# Stepwise mutation of a minibinder against a phage major tail protein

The target was the TP901-1 family phage major tail protein from Bacillaceae.

Target sequence: MAKNVKILLEVNTGTDVAPVWTPVGGQRNANLSESVEELDLTTEDSEGAQEFEAGLYSAEITCDGLYVPTATGYTALKTAFRNKEKIKARLQEDGQPTEMANCIITSMETDAPYDGESTYSATLRVTGKIESV

Starting sequence of the 85-residue minibinder: SERIRRVMRRFFEALAKEVGELGGDELADEFRRLAEEVERVPDPARLADLQERAFEIQDELIEDGEIDPIQISDAFTRHKKRALQ

Predicted structure:
């Protein structure tokens, strides 16, 4: 496999002016899924290329890991989810911040098997542009 | 250029209707103004600015707290897909 980069999710537990980027804690994986809905312009010449840039954009972040309910980053996600508040997320690849975006949390699940480790999963919907860091 | 304008107008009009039905009358008016503006923007390169304004309105809807943010986000996704067919 050509891709071995570890992607992790951090959340801003500070303010917009003085951010504090906090890992979610216990985290095994994070994934960013991006899509741009483009019009089919195969029948148009090069003068129609500007219309691609007006296409509609969507993105989703998923994250899962070990359930550590007292971790500051996990608590911030849970609080934002339950209070229906947006939260700013930042992704990092191998310790280097790459992208950040405002998000809402659309789902959080906890799996607590009888004889195994408890895990969590969360899905965040990007509510604006993704910014490069 | 006329095709993308129709897609964007349909998208904004659908958002205005649903947001108004969900109780966000003031911000529903903002989407209606965007739908009208799509037809008046002379430079197609400036249409992306209208998408940015739509994201700002979405942000305001979420911060206002009167409508479930999941409903707002779902409306954006659903009407984007419908406008593109």
């Amino acid at each position: 496999m050509a891709k071995n980069v570890k992607i992790l999710l951090e959340v801003n537990t500070g303010t917009d002016v003085a951010p504090v980027w906090t890992p979610v804690g216990g985290q095994r994986n994070a994934n960013l899924s991006e899509s741009v809905e483009e019009l089919d312009l195969t029948t148009e010449d090069s003068e129609g290329a500007q219309e691609f840039e007006a296409g509609l954009y969507s993105a989703e972040i998923t994250c899962d890991g070990l359930y550590v309910p007292t971790a500051t980053g996990y608590t911030a996600l849970k609080t934002a989810f339950r209070n229906k508040e947006k939260i700013k997320a930042r992704l990092q690849e191998d310790g280097q911040p790459t992208e950040m975006a405002n998000c809402i949390i659309t789902s959080m699940e906890t799996d607590a098997p009888y004889d195994g480790e408890s895990t969590y999963s969360a899905t965040l919907r990007v509510t604006g542009k993704i910014e490069s860091v | 250029s006329e095709r993308i304008r129709r897609v964007m107008r349909r998208f904004f009009e659908a958002l205005a209707k649903e947001v108004g039905e969900l109780g966000g009358d003031e911000l529903a008016d903002e989407f209606r103004r965007l739908a009208e503006e799509v037809e008046r923007v002379p430079d197609p390169a400036r249409l992306a600015d209208l998408q940015e304004r739509a994201f700002e309105i979405q942000d305001e809807l979420i911060e206002d707290g009167e409508i479930d943010p999941i409903q707002i986000s779902d409306a954006f996704t659903r009407h984007k897909k419908r406008a593109l067919q």

All structures and effects on binding described here were computed predictions, and none was measured in a laboratory.

## Step 1: R3N+V7Y+T77E

In binder helix 1, Arg3 contacted target Leu39 and hydrogen-bonded to the Asp40 backbone, while Val7 only grazed Leu39. In helix 4, Thr77 hydrogen-bonded to target Arg125. The triple mutant ranked better and became the parent sequence.

Asn3 lay against target Leu41, Tyr7 covered Leu39, Gly55 and Leu56, and Glu77 hydrogen-bonded to Ser58 while resting on Arg125. The larger side chains at 7 and 77 plausibly filled gaps, although this step alone could not apportion credit.

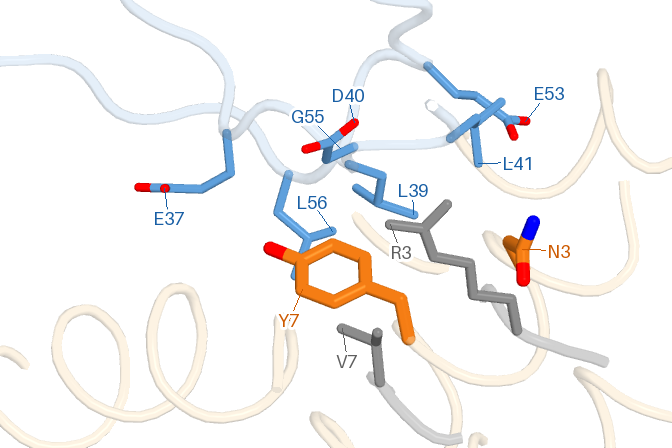
V7Y and R3N near target Leu39, Leu41 and Leu56, with old side chains gray, new ones orange and target residues blue. Each close-up shows one of several predicted models, with close polar atoms joined by dashes; the text goes by what most predictions agree on, which may be fewer bonds.

## Step 2: Y7W+E63R+K80R

Binder Tyr7 covered target Leu39, Gly55 and Leu56, and Glu63 in helix 3 formed a salt bridge with target Lys86. Lys80 in helix 4 touched target Leu56 and hydrogen-bonded to Ser58 and the Tyr57 backbone. Replacing all three was predicted to be very harmful, and the parent sequence was kept. The variant could not be placed reliably on the target, so no contacts explained the loss.

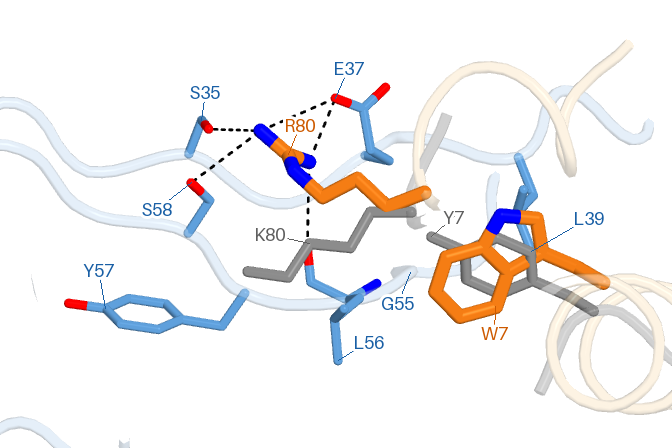
K80R and Y7W with target Glu37, Leu39, Leu56 and Ser58.

## Step 3: Y7I

Binder Tyr7, lying across target Leu39, Gly55 and Leu56, was changed to isoleucine. The modelled interaction got weaker, and tyrosine stayed. Ile7 still reached Leu39 and Leu56 but not Gly55, and neighbouring binder Met8 lost Leu56. An aromatic ring probably covered this patch better than a shorter, branched side chain.

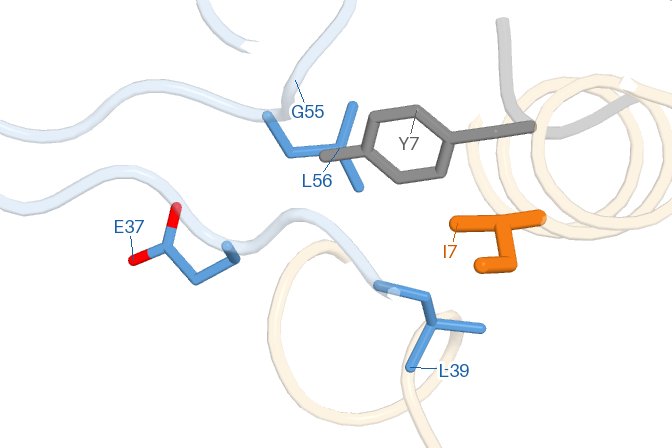
Y7I beside target Leu39, Gly55 and Leu56.

## Step 4: I4N

Asparagine replaced Ile4 of binder helix 1, which rested on target Leu39 and Glu53. This variant ranked worse and was dropped. Asn4 kept both neighbours and added a hydrogen bond to Glu53, while binder Gln58 and Asp59 lost theirs to target Thr127. The new bond apparently did not repay the loss of hydrophobic surface beside Leu39.

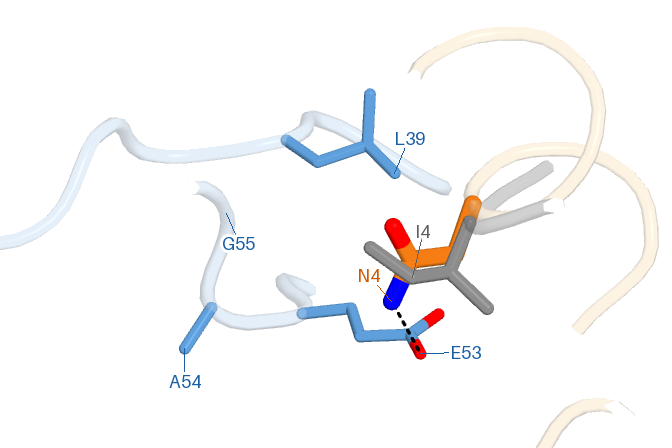
I4N beside target Leu39 and Glu53.

## Step 5: F55Y

Phe55 in binder helix 3, which contacted target Tyr57, Gly128 and Lys129, became tyrosine. The modelled interaction got stronger, and the mutation was carried forward. Tyr55 stayed against Gly128 and hydrogen-bonded to the Tyr57 backbone, while binder Asp59 switched from target Thr127 to Lys86. The hydroxyl may have helped by giving the ring a polar anchor.

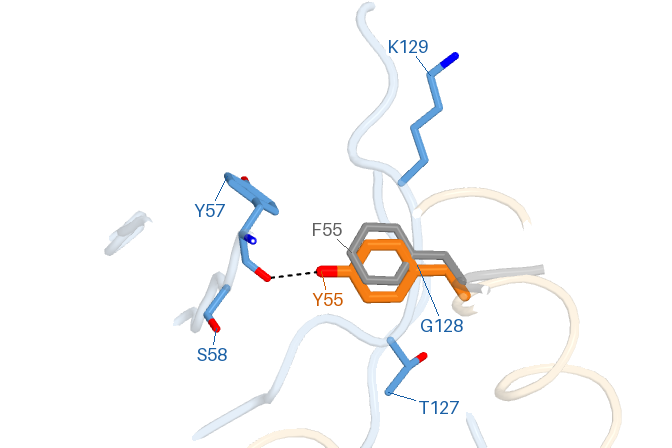
F55Y among target Tyr57, Gly128 and Lys129.

## Step 6: E77S

Binder Glu77, which hydrogen-bonded to target Ser58 and lay against Arg125, was shortened to serine. The mutation was predicted to be harmful and was not kept. Ser77 lost the Ser58 bond and scarcely reached Arg125. Glutamate's length, and perhaps its negative charge near the arginine, seemed to suit this site.

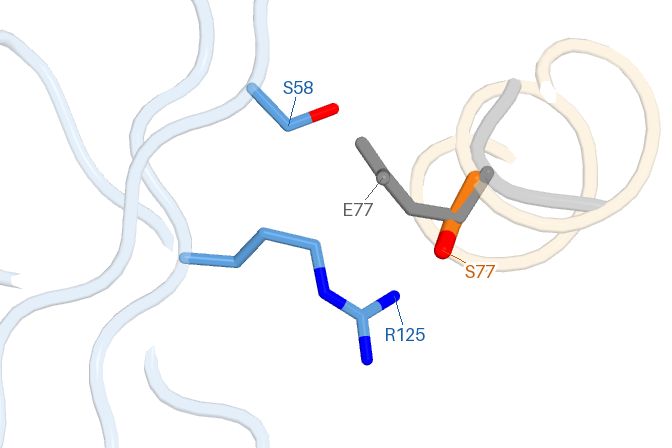
E77S with target Ser58 and Arg125.

## Step 7: E52L

Leucine replaced Glu52 in binder helix 3, a salt-bridge partner of target Lys129. The ranking was about the same, and the parent sequence was retained. Leu52 leaned on Lys129, so nonpolar contact may have compensated for the lost charge pair, or the pair may have contributed little.

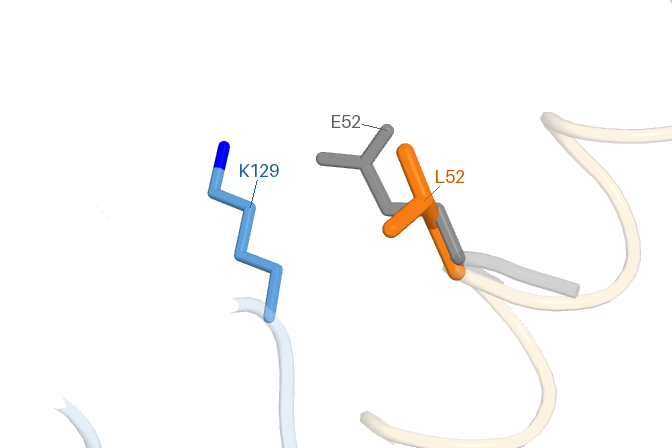
E52L next to target Lys129.

## Step 8: L22R+D59E+I62Y

Leu22 in binder helix 1 had no persistent target contact. In helix 3, Asp59 formed a salt bridge with target Lys86, and Ile62 touched Lys86 and Thr127. Together the mutations were predicted to be harmless but brought no gain, and none was kept.

Arg22 remained off the interface, Glu59 preserved the salt bridge and touched Thr127, and Tyr62 shifted to target Ile104. Binder Gln51 and Ser73 lost backbone hydrogen bonds, so gains and losses may have cancelled.

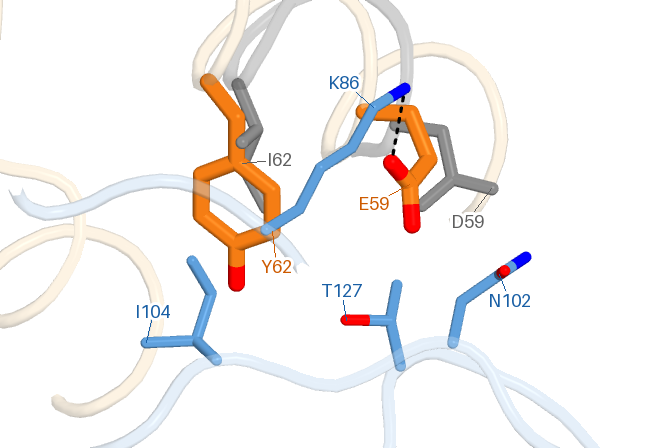
D59E and I62Y near target Lys86, Ile104 and Thr127.

## Step 9: N3R

Binder Asn3, which touched target Leu41, was returned to arginine. The modelled interaction was essentially unchanged, and asparagine stayed. Arg3 contacted target Leu39 and Leu41 and regained its bond to the Asp40 backbone, without evident benefit. This suggested that the improvement in step 1 came from V7Y, T77E or both.

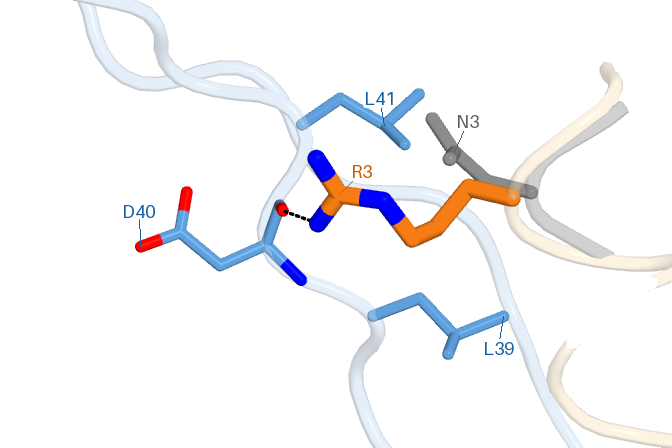
N3R alongside target Leu39, Asp40 and Leu41.

## Step 10: A48M

Ala48 in binder helix 3, which made no consistent contact with the target, became methionine. The mutation was predicted to be helpful and entered the parent sequence. Met48 reached target Leu56, and binder Ile70 gained contact with target Thr106. The long, flexible side chain probably extended the hydrophobic cluster around Leu56.

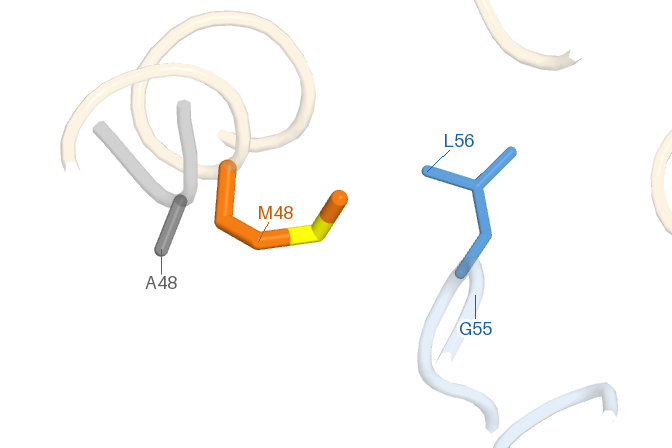
A48M near target Gly55 and Leu56.

## Step 11: K80R

Binder Lys80 touched target Leu56 and hydrogen-bonded to Ser58 and the Tyr57 backbone. Arginine, now introduced alone, ranked worse and was discarded. Arg80 formed a salt bridge with target Glu37 and hydrogen bonds to Ser35 and the Leu56 backbone, but lost lysine's hydrogen bonds. The compact amino group probably fitted the original site better than a broad guanidinium.

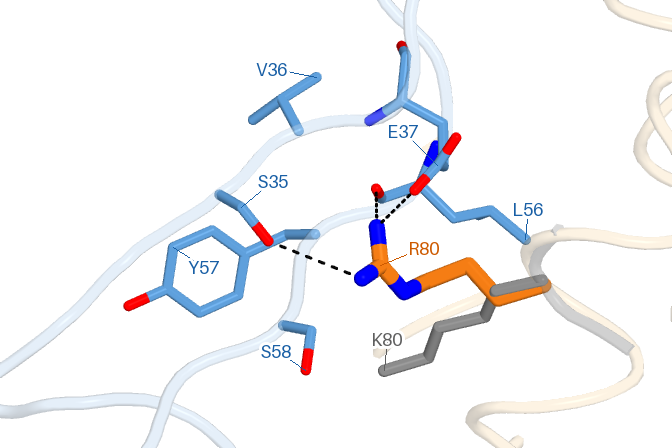
K80R among target Ser35, Glu37, Leu56, Tyr57 and Ser58.

## Step 12: Q51F

Phenylalanine replaced Gln51 in binder helix 3, which lay on target Leu56 and hydrogen-bonded to the Tyr57 backbone. The modelled interaction got much weaker, and glutamine was retained. Phe51 found no lasting target contact, and binder Met8 lost Leu56. The ring could not supply the hydrogen bond and may have been too bulky for the site.

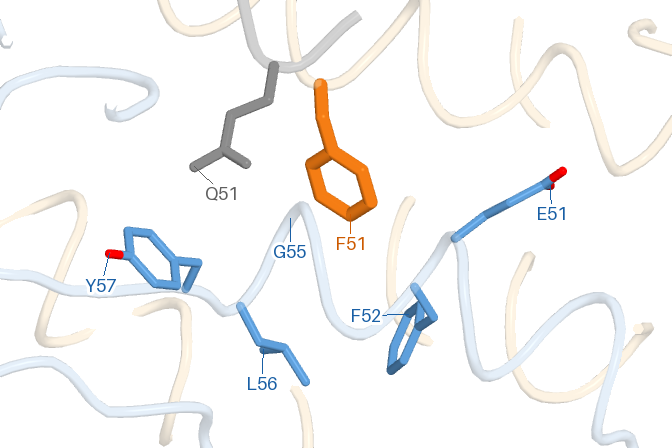
Q51F near target Gly55, Leu56 and Tyr57.

## Step 13: D59R

Binder Asp59, salt-bridged to target Lys86, was changed to the oppositely charged arginine. The variant ranked better and became the parent sequence. Arg59 lay against target Asn102 and hydrogen-bonded to the Thr127 backbone, while binder Glu52 gained a bond to the target Lys129 backbone. These main-chain contacts may have outweighed the lost salt bridge.

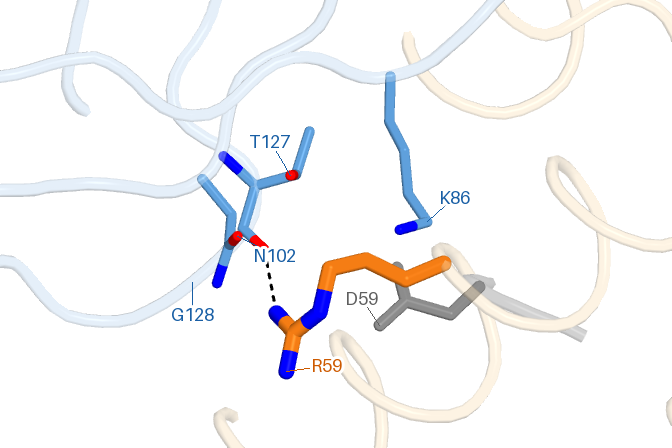
D59R with target Lys86, Asn102 and Thr127.

## Step 14: Q51W

Binder Gln51, now touching target Leu56 and Tyr57 and still bonded to the latter's backbone, became tryptophan. This ranked far worse and was not kept. No reliable binding arrangement emerged, leaving the contacts unknown. As with phenylalanine, a bulky ring was probably a poor substitute for the slender amide.

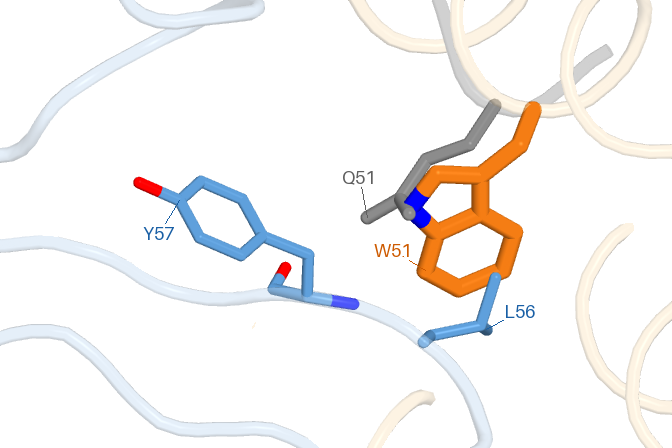
Q51W, overlaid on the pose of the parent sequence, near target Leu56 and Tyr57.

## Step 15: R59E

Glutamate replaced binder Arg59, which contacted target Asn102 and the Thr127 backbone. The modelled interaction weakened, so arginine stayed. Glu59 hydrogen-bonded to Asn102 but not to Thr127, and binder Glu52 lost its bond to the target Lys129 backbone. A carboxylate presumably could not take over arginine's role as a hydrogen-bond donor.

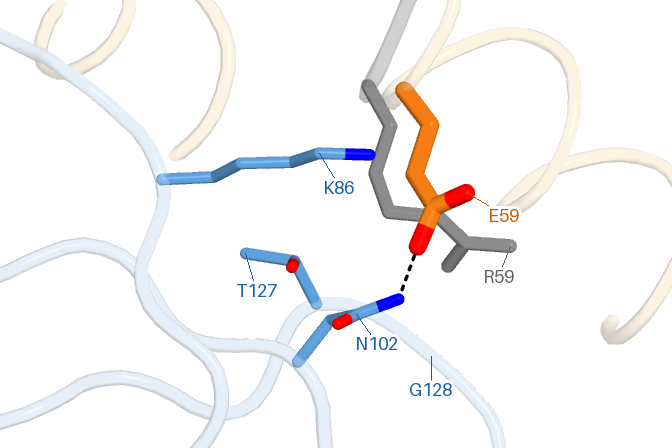
R59E near target Lys86, Asn102 and Thr127.

## Step 16: R59Y

Binder Arg59, with the same contacts to target Asn102 and Thr127, was changed to tyrosine. The mutation was predicted to be harmful and was set aside. Tyr59 touched target Lys86 and Asn102 and hydrogen-bonded to Thr127, though no longer to its backbone. Binder Glu52 again lost its backbone bond, supporting the inference that these main-chain contacts mattered.

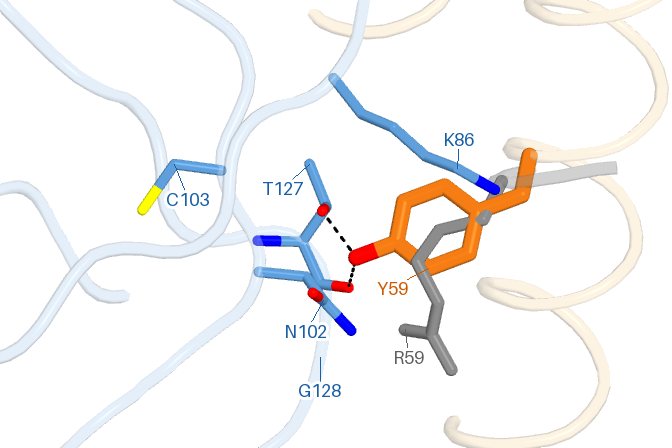
R59Y beside target Lys86, Asn102 and Thr127.

## Step 17: E77D

Binder Glu77, still bonded to target Ser58 and resting on Arg125, became aspartate. The variant ranked far worse, and the parent sequence stood. Asp77 lost Ser58 and only brushed Arg125, and binder Lys81 lost its salt bridge with target Glu37. Because the charge was preserved, insufficient reach was the likely cause, consistent with E77S.

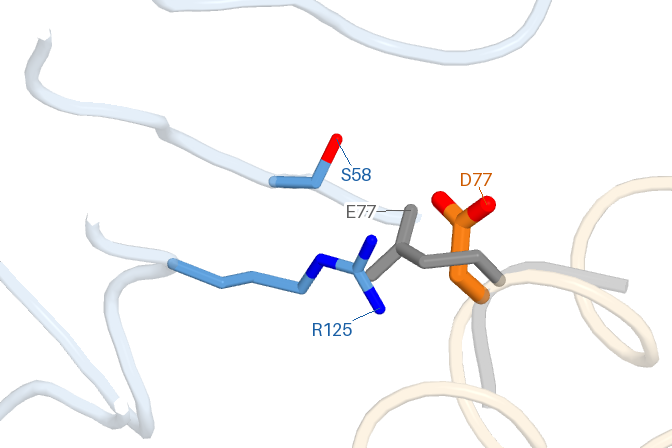
E77D with target Ser58 and Arg125.

## Final design: R3N+V7Y+A48M+F55Y+D59R+T77E

The best design came from step 13. It ranked far better than the starting sequence, and its interface was confidently predicted.

Final sequence: SENIRRYMRRFFEALAKEVGELGGDELADEFRRLAEEVERVPDPARLMDLQERAYEIQRELIEDGEIDPIQISDAFERHKKRALQ

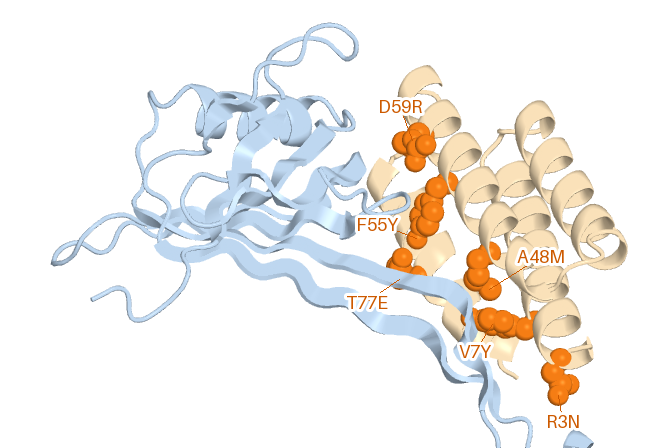
The whole final complex, with the target pale blue, the binder pale orange and side chains that differ from the start as orange spheres.

## What the target wanted from a binder

The predictions favored hydrophobic cover over target Leu39 and Leu56, supplied by binder Ile4, Tyr7, Met8, Phe11, Met48 and Leu84. Position 4 did better with a nonpolar side chain, 7 with tyrosine than isoleucine, and 48 with methionine than alanine.

Beside that patch, they favored polar groups of suitable reach: binder Gln51 to the target Tyr57 backbone, Lys80 to that backbone and Ser58, Glu77 to Ser58 and Arg125, and Arg59 to the Thr127 backbone. Tyrosine was preferred at binder position 55, although its hydrogen bond was absent from the final model. Positions 3 and 52 tolerated the alternatives tried.

The predictions argued most strongly against aromatic rings at binder position 51 and aspartate at 77, and also against serine at 77, arginine at 80, and acidic residues or tyrosine in place of Arg59. New hydrogen bonds or salt bridges did not by themselves ensure stronger predicted binding.